Changes to a minibinder against a PqqD family protein

The target was a PqqD family protein from Erythrobacteraceae.

Target sequence: MSEVISSRTVPLPAKDVLSTEVSGAAVLMSMDSGKFIELNETGRDIWKLTDGSTSVSQIVDTLQEQYDVAHDHCLAEVVALYRKLHEEGLVEISS

Starting binder sequence: SNLTLAEQIEIVKHKILVQKPLLGESSDSDTRKRLKEYIAGYEGVLARGKPDEIERAAAHFERVN

Here is the predicted structure of the unmutated complex.
Amino acid sequence: MSEVISSRTVPLPAKDVLSTEVSGAAVLMSMDSGKFIELNETGRDIWKLTDGSTSVSQIVDTLQEQYDVAHDHCLAEVVALYRKLHEEGLVEISS
Amino acid sequence: SNLTLAEQIEIVKHKILVQKPLLGESSDSDTRKRLKEYIAGYEGVLARGKPDEIERAAAHFERVN
């Protein structure tokens, strides 16, 4: 089945994913696979908003308050990150 | 990517380093047990020093911008 990520998507951390911050970055670990992903400052901020209650649209709005970034560029970056995190089993995306 | 053995060793050391605060922050006994098992496994790989084991242990670590 294909997953569609849009501004209306509400991403949820996958079960058994742990995270910590190291030197301004976030490190995510899947307990299930043992895979690690390290996110830069922007990715860390996106991950902090990943709670199963905040839509991609709301995440983009929050990021635009913090960063001087165009809406469509920010949206594309957020979607790309969640597609990557979903591919690695670190977030759940409902369809 | 063509990581050197030294770079692979540093990745394995980094995996151990980040798992220690995860262990300290975890209250769930199953999670703590699994983290201890991962940490011990990575420490064993470094102690044995076999390049093929180090390469495999360094895999599946990715930095995303």

Every structure and outcome here was computed by a predictive model, and no binding was measured.

Candidate 1. Changing histidine 60 to leucine gave a far poorer predicted binder than the starting design. At the end of the binder's third helix, His60 had rested against target Lys35 and shared a backbone hydrogen bond with target Phe36. The variant could not be placed reliably. Leucine can form the same backbone bond, so the loss of polarity may have mattered.

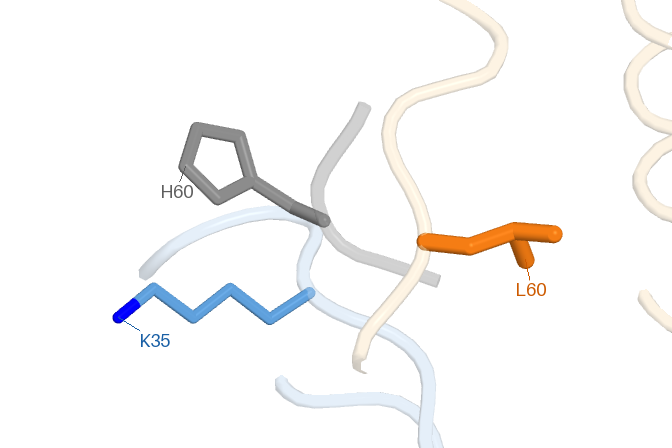
Histidine 60 (gray) to leucine (orange), overlaid on the earlier pose, with target Lys35 (blue). In every panel, a dashed line is a polar contact in that particular model; some don't hold up in repeat predictions, and the text doesn't count them.

Candidate 2. Phenylalanine 61 to isoleucine also made a much poorer predicted binder. Phe61, in the binder's short strand, had lain against target Phe36 and Glu38, and without it the model found no dependable arrangement. A shorter, branched side chain probably could not cover the same surface.

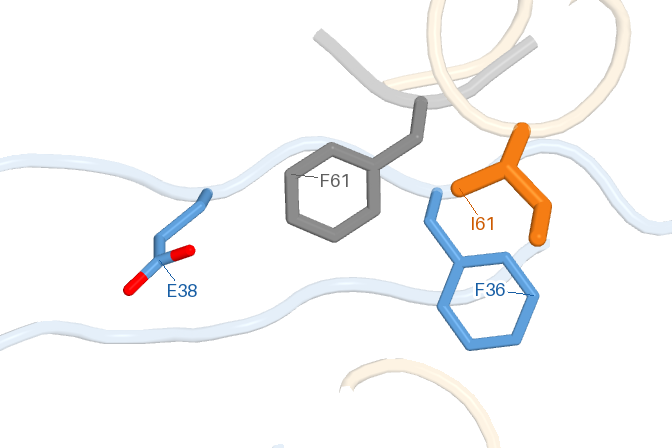
Phenylalanine 61 to isoleucine, overlaid on the earlier pose, with target Phe36 and Glu38.

Candidate 3. Glutamate 25 to glutamine produced a better predicted binder, which became the incumbent. Late in the first helix, Glu25 had only grazed target Ser19 and Thr20, whereas Gln25 hydrogen-bonded to the Ser19 backbone and to Thr20. An amide can donate hydrogen bonds as a carboxylate cannot, which may explain the gain. It came even though binder Tyr38 and Val64 lost backbone-directed hydrogen bonds to target Met31 and Asn40, respectively.

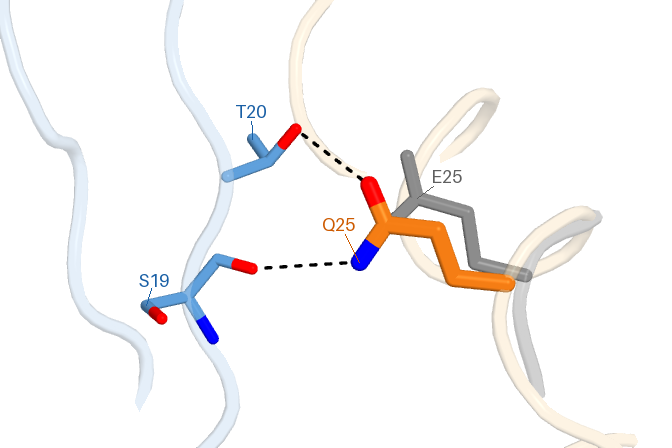
Glutamate 25 to glutamine, with target Ser19 and Thr20.

Candidate 4. With histidine 14 changed to phenylalanine, the predicted binder was about as good as the incumbent, which stayed. This first-helix position gave up a hydrogen bond to target Glu38 and instead leaned against Val27 and Glu38. The trade of polar for nonpolar contact appeared roughly even.

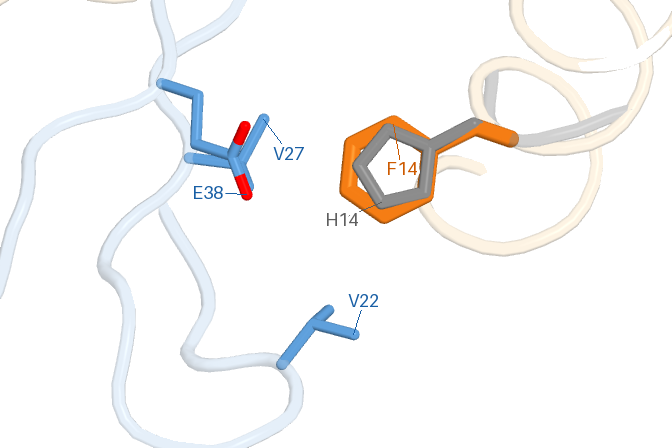
Histidine 14 to phenylalanine, with target Val22, Val27 and Glu38.

Candidate 5. Valine 18 to threonine yielded a far poorer predicted binder. Both side chains reached target Val27 from the first helix, so the contacts did not explain the drop. Threonine resembles valine in shape but replaces a methyl with a hydroxyl, which may be costly in nonpolar surroundings.

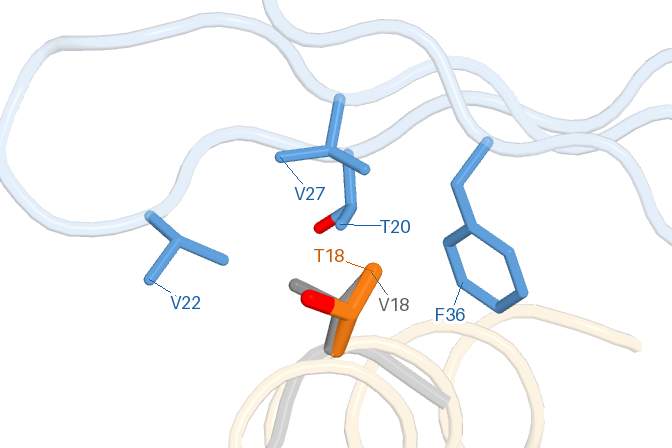
Valine 18 to threonine, with target Thr20, Val22, Val27 and Phe36.

Candidate 6. Changing lysine 15 to methionine gave a better predicted binder and a new incumbent, with Gln25 retained. Both residues met target Phe36 from the first helix, but methionine plausibly suited the ring better by offering a long, uncharged chain. Binder Val18, Tyr38 and Tyr42 gained contact with target Val22, Gly34 and Phe36, respectively, while binder His60 left target Lys35.

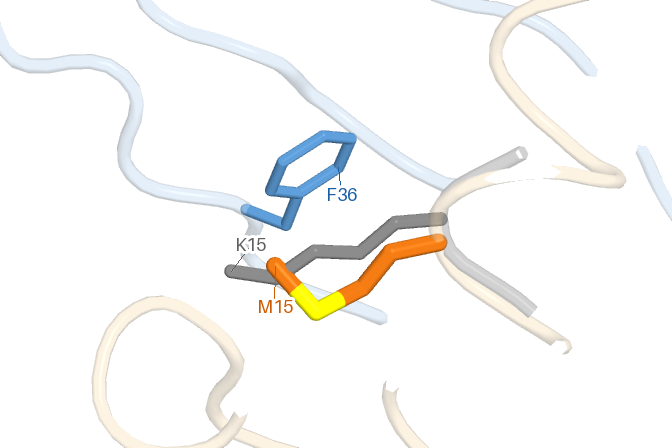
Lysine 15 to methionine, with target Phe36.

Candidate 7. Glutamine 19 to leucine was neither a better nor a poorer predicted binder, and was set aside. Leucine touched target Met29 and Phe36 from the first helix, just as glutamine had. Any benefit of a greasier side chain may have been offset elsewhere, since binder Leu35 lost target Met29 and binder Tyr38 lost target Met31.

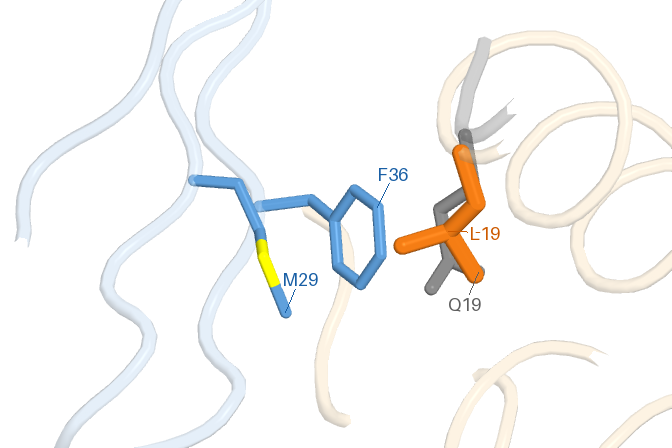
Glutamine 19 to leucine, with target Met29 and Phe36.

Candidate 8. Histidine 60 to asparagine gave a comparable predicted binder, leaving the incumbent in place. The backbone hydrogen bond to target Phe36 survived. Taken with the leucine result, this suggested that the position favored a polar side chain without needing a ring, although the two changes were made in different backgrounds.

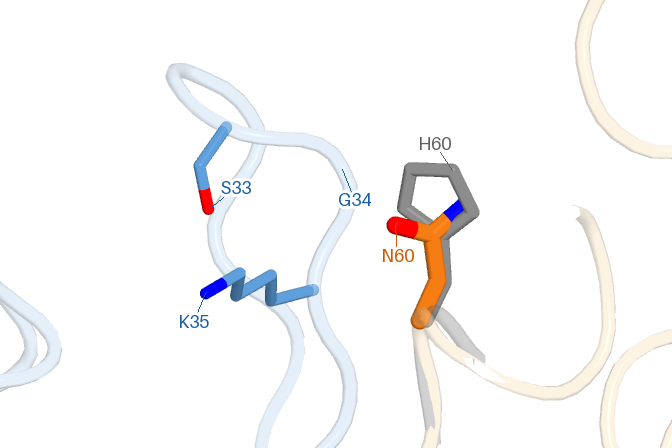
Histidine 60 to asparagine, with target Ser33, Gly34 and Lys35.

Candidate 9. A change of phenylalanine 61 to methionine made a poorer predicted binder. Methionine kept the contact with target Phe36 but lost the one with Glu38. The decline was milder than with isoleucine, perhaps because a long, flexible chain replaced part of the ring's surface.

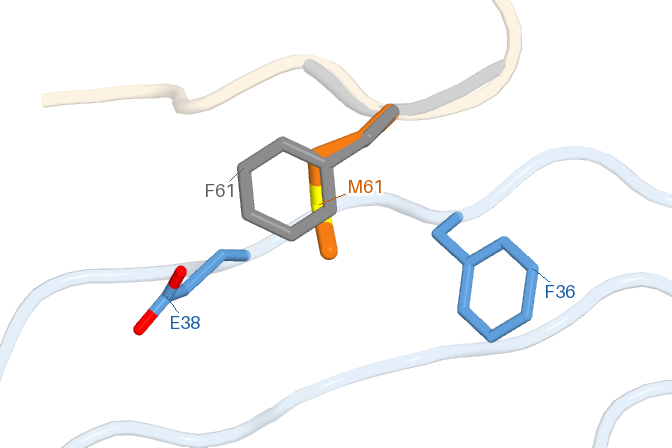
Phenylalanine 61 to methionine, with target Phe36 and Glu38.

Candidate 10. Arginine 34 to lysine left predicted binding essentially level, and arginine was kept. In the second helix, binder Arg34 had both lain against target Met31 and hydrogen-bonded to its backbone. Lysine preserved only the packing, so the hydrogen bond appeared dispensable.

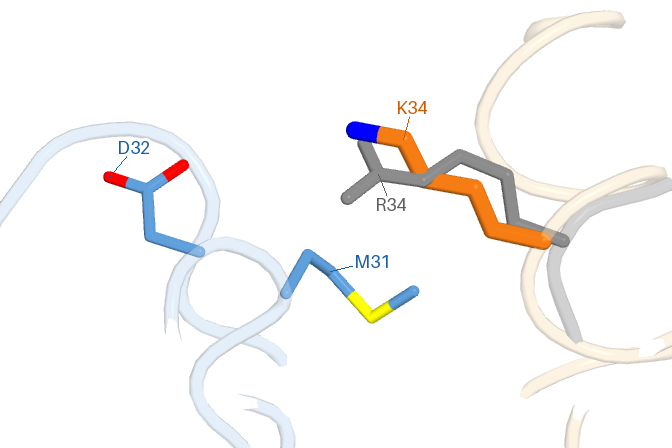
Arginine 34 to lysine, with target Met31 and Asp32.

Candidate 11. Tyrosine 42 to lysine gave an equivalent predicted binder and was not adopted. Lysine still reached target Phe36 from the second helix, presumably through its hydrocarbon stem. Binder His60 gained contact with target Gly34 and Lys35, while binder Val18 lost target Val22. A ring did not seem necessary at position 42.

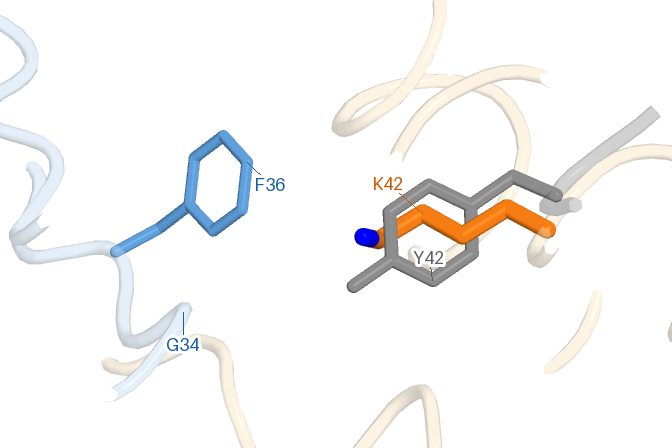
Tyrosine 42 to lysine, with target Gly34 and Phe36.

Candidate 12. For glutamine 19 to methionine, the predicted binder was on a par with the incumbent, which remained. Methionine maintained the contacts with target Met29 and Phe36, though binder Val18 and Tyr42 drew away from target Val22 and Phe36, respectively. Again, added hydrophobicity here brought no net gain.

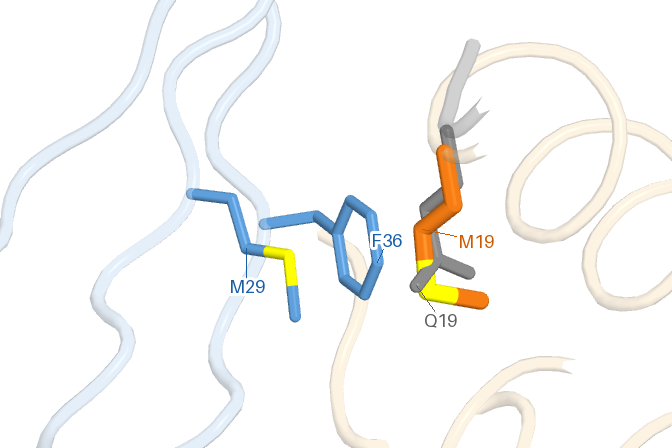
Glutamine 19 to methionine, with target Met29 and Phe36.

Candidate 13. Leucine 35 to arginine resulted in a far poorer predicted binder. From the second helix, binder Leu35 had nestled among target Leu18, Met29 and Met31, but arginine only brushed Leu18. Binder Leu22 also lost target Ser19 and Met29, and binder Gln25 lost its bond to the Ser19 backbone. A bulky, charged group probably fitted this nonpolar patch badly and unsettled the neighboring helix.

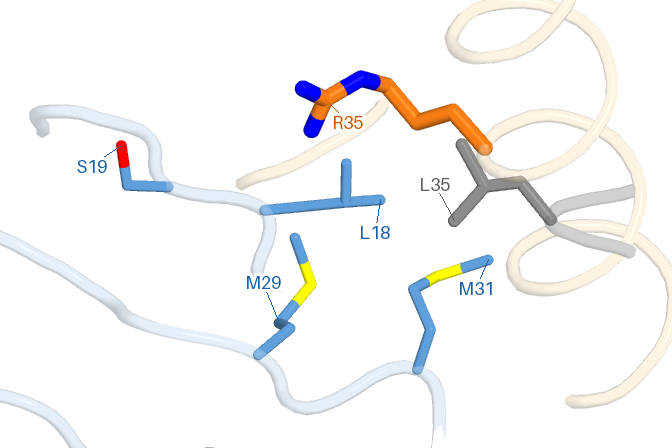
Leucine 35 to arginine, with target Leu18, Ser19, Met29 and Met31.

Candidate 14. Changing methionine 15 to proline gave a much poorer predicted binder. Met15 had rested on target Phe36, and the variant had no trustworthy placement. Proline lacks both the reach of lysine or methionine and the backbone NH that a helix needs, so it may have distorted the first helix as well as removing the contact.

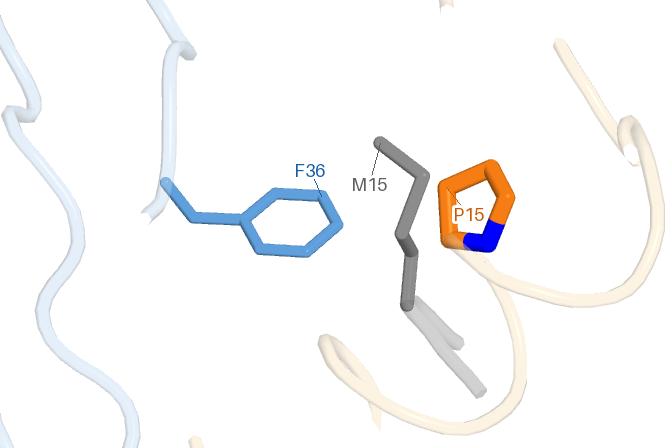
Methionine 15 to proline, with target Phe36.

Candidate 15. Phenylalanine 61 to lysine was a far poorer predicted binder. Lysine stayed against target Glu38 and formed a salt bridge with it, but abandoned Phe36. Binder Leu22 lost target Ser19 and Met29, and the bond from binder Gln25 to the Ser19 backbone disappeared. A charge pair apparently could not replace the ring's broad nonpolar contact.

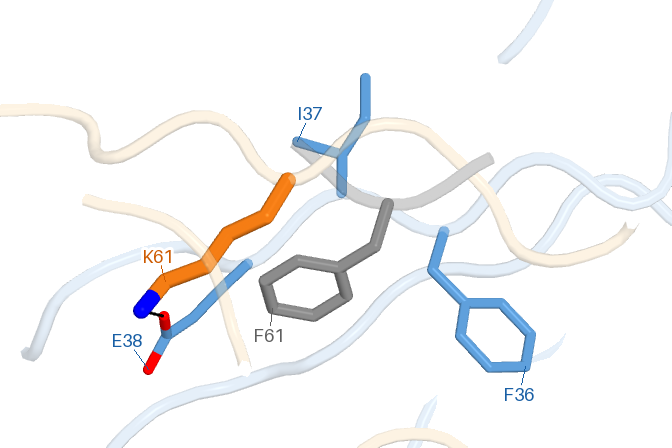
Phenylalanine 61 to lysine, with target Phe36, Ile37 and Glu38.

Candidate 16. Serine 26 to tryptophan made a poorer predicted binder. In the loop after the first helix, serine had scarcely reached target Leu18, whereas tryptophan pressed against it. Binder Leu22, however, lost target Met29. The large ring may have gained its peripheral contact at the expense of a more central one.

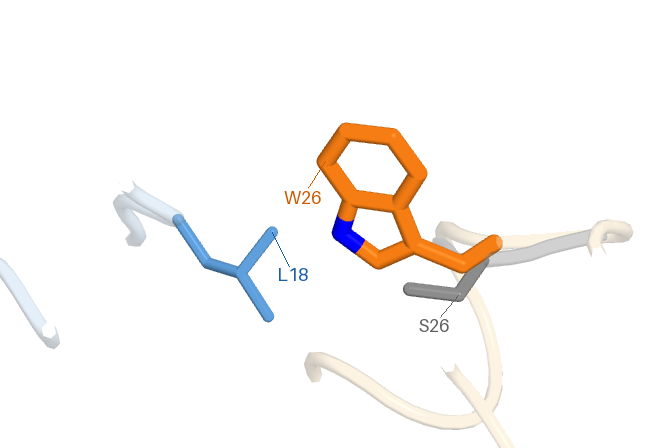
Serine 26 to tryptophan, with target Leu18.

Candidate 17. Glutamine 19 to threonine gave a similar predicted binder, and the incumbent stood. The shorter side chain lost target Met29 and only skimmed Phe36. Binder Tyr38 exchanged its packing against target Met31 for hydrogen bonds to the backbone of target Met31 and Gly34. With leucine and methionine also neutral, position 19 appeared tolerant.

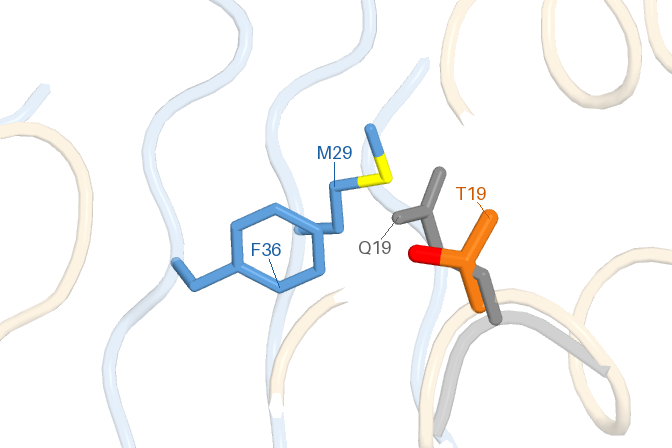
Glutamine 19 to threonine, with target Met29 and Phe36.

The best design overall was candidate 6, which carried glutamate 25 to glutamine and lysine 15 to methionine. It was a far better predicted binder than the starting design, and its interface was modelled with confidence.

Final binder sequence: SNLTLAEQIEIVKHMILVQKPLLGQSSDSDTRKRLKEYIAGYEGVLARGKPDEIERAAAHFERVN

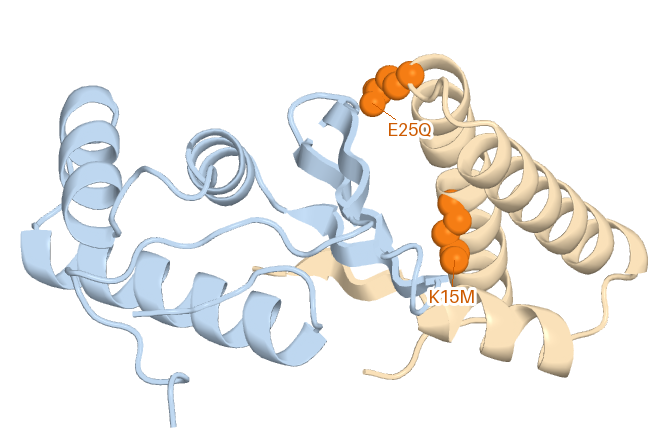
The final complex, with the target pale blue, the binder pale orange and the changed side chains, Met15 and Gln25, as orange spheres.

Against this target, the predictions favored nonpolar cover for the exposed face of its strands. On the binder, that meant an aromatic Phe61 across target Phe36 and Glu38, a long, uncharged Met15 against Phe36, a small, nonpolar Val18 at Val27, and Leu35 among Leu18, Met29 and Met31. Binder Leu22 and Tyr38 also covered this face but were never varied.

The favored polar residues were an amide at binder position 25, facing target Ser19 and Thr20, and histidine or asparagine at position 60. Binder residues 60 to 64 ran alongside target Phe36 to Glu38 through backbone hydrogen bonds. There, binder Glu62 formed salt bridges with target Lys35 and Lys84, and binder Arg63 with Glu38, although their value went untested.

Binder positions 14, 19, 34 and 42 accepted the substitutes tried without gain. The predictions disfavored every tested replacement of Phe61, a hydroxyl at 18, arginine at 35, proline at 15, leucine at 60 and a bulky ring at 26.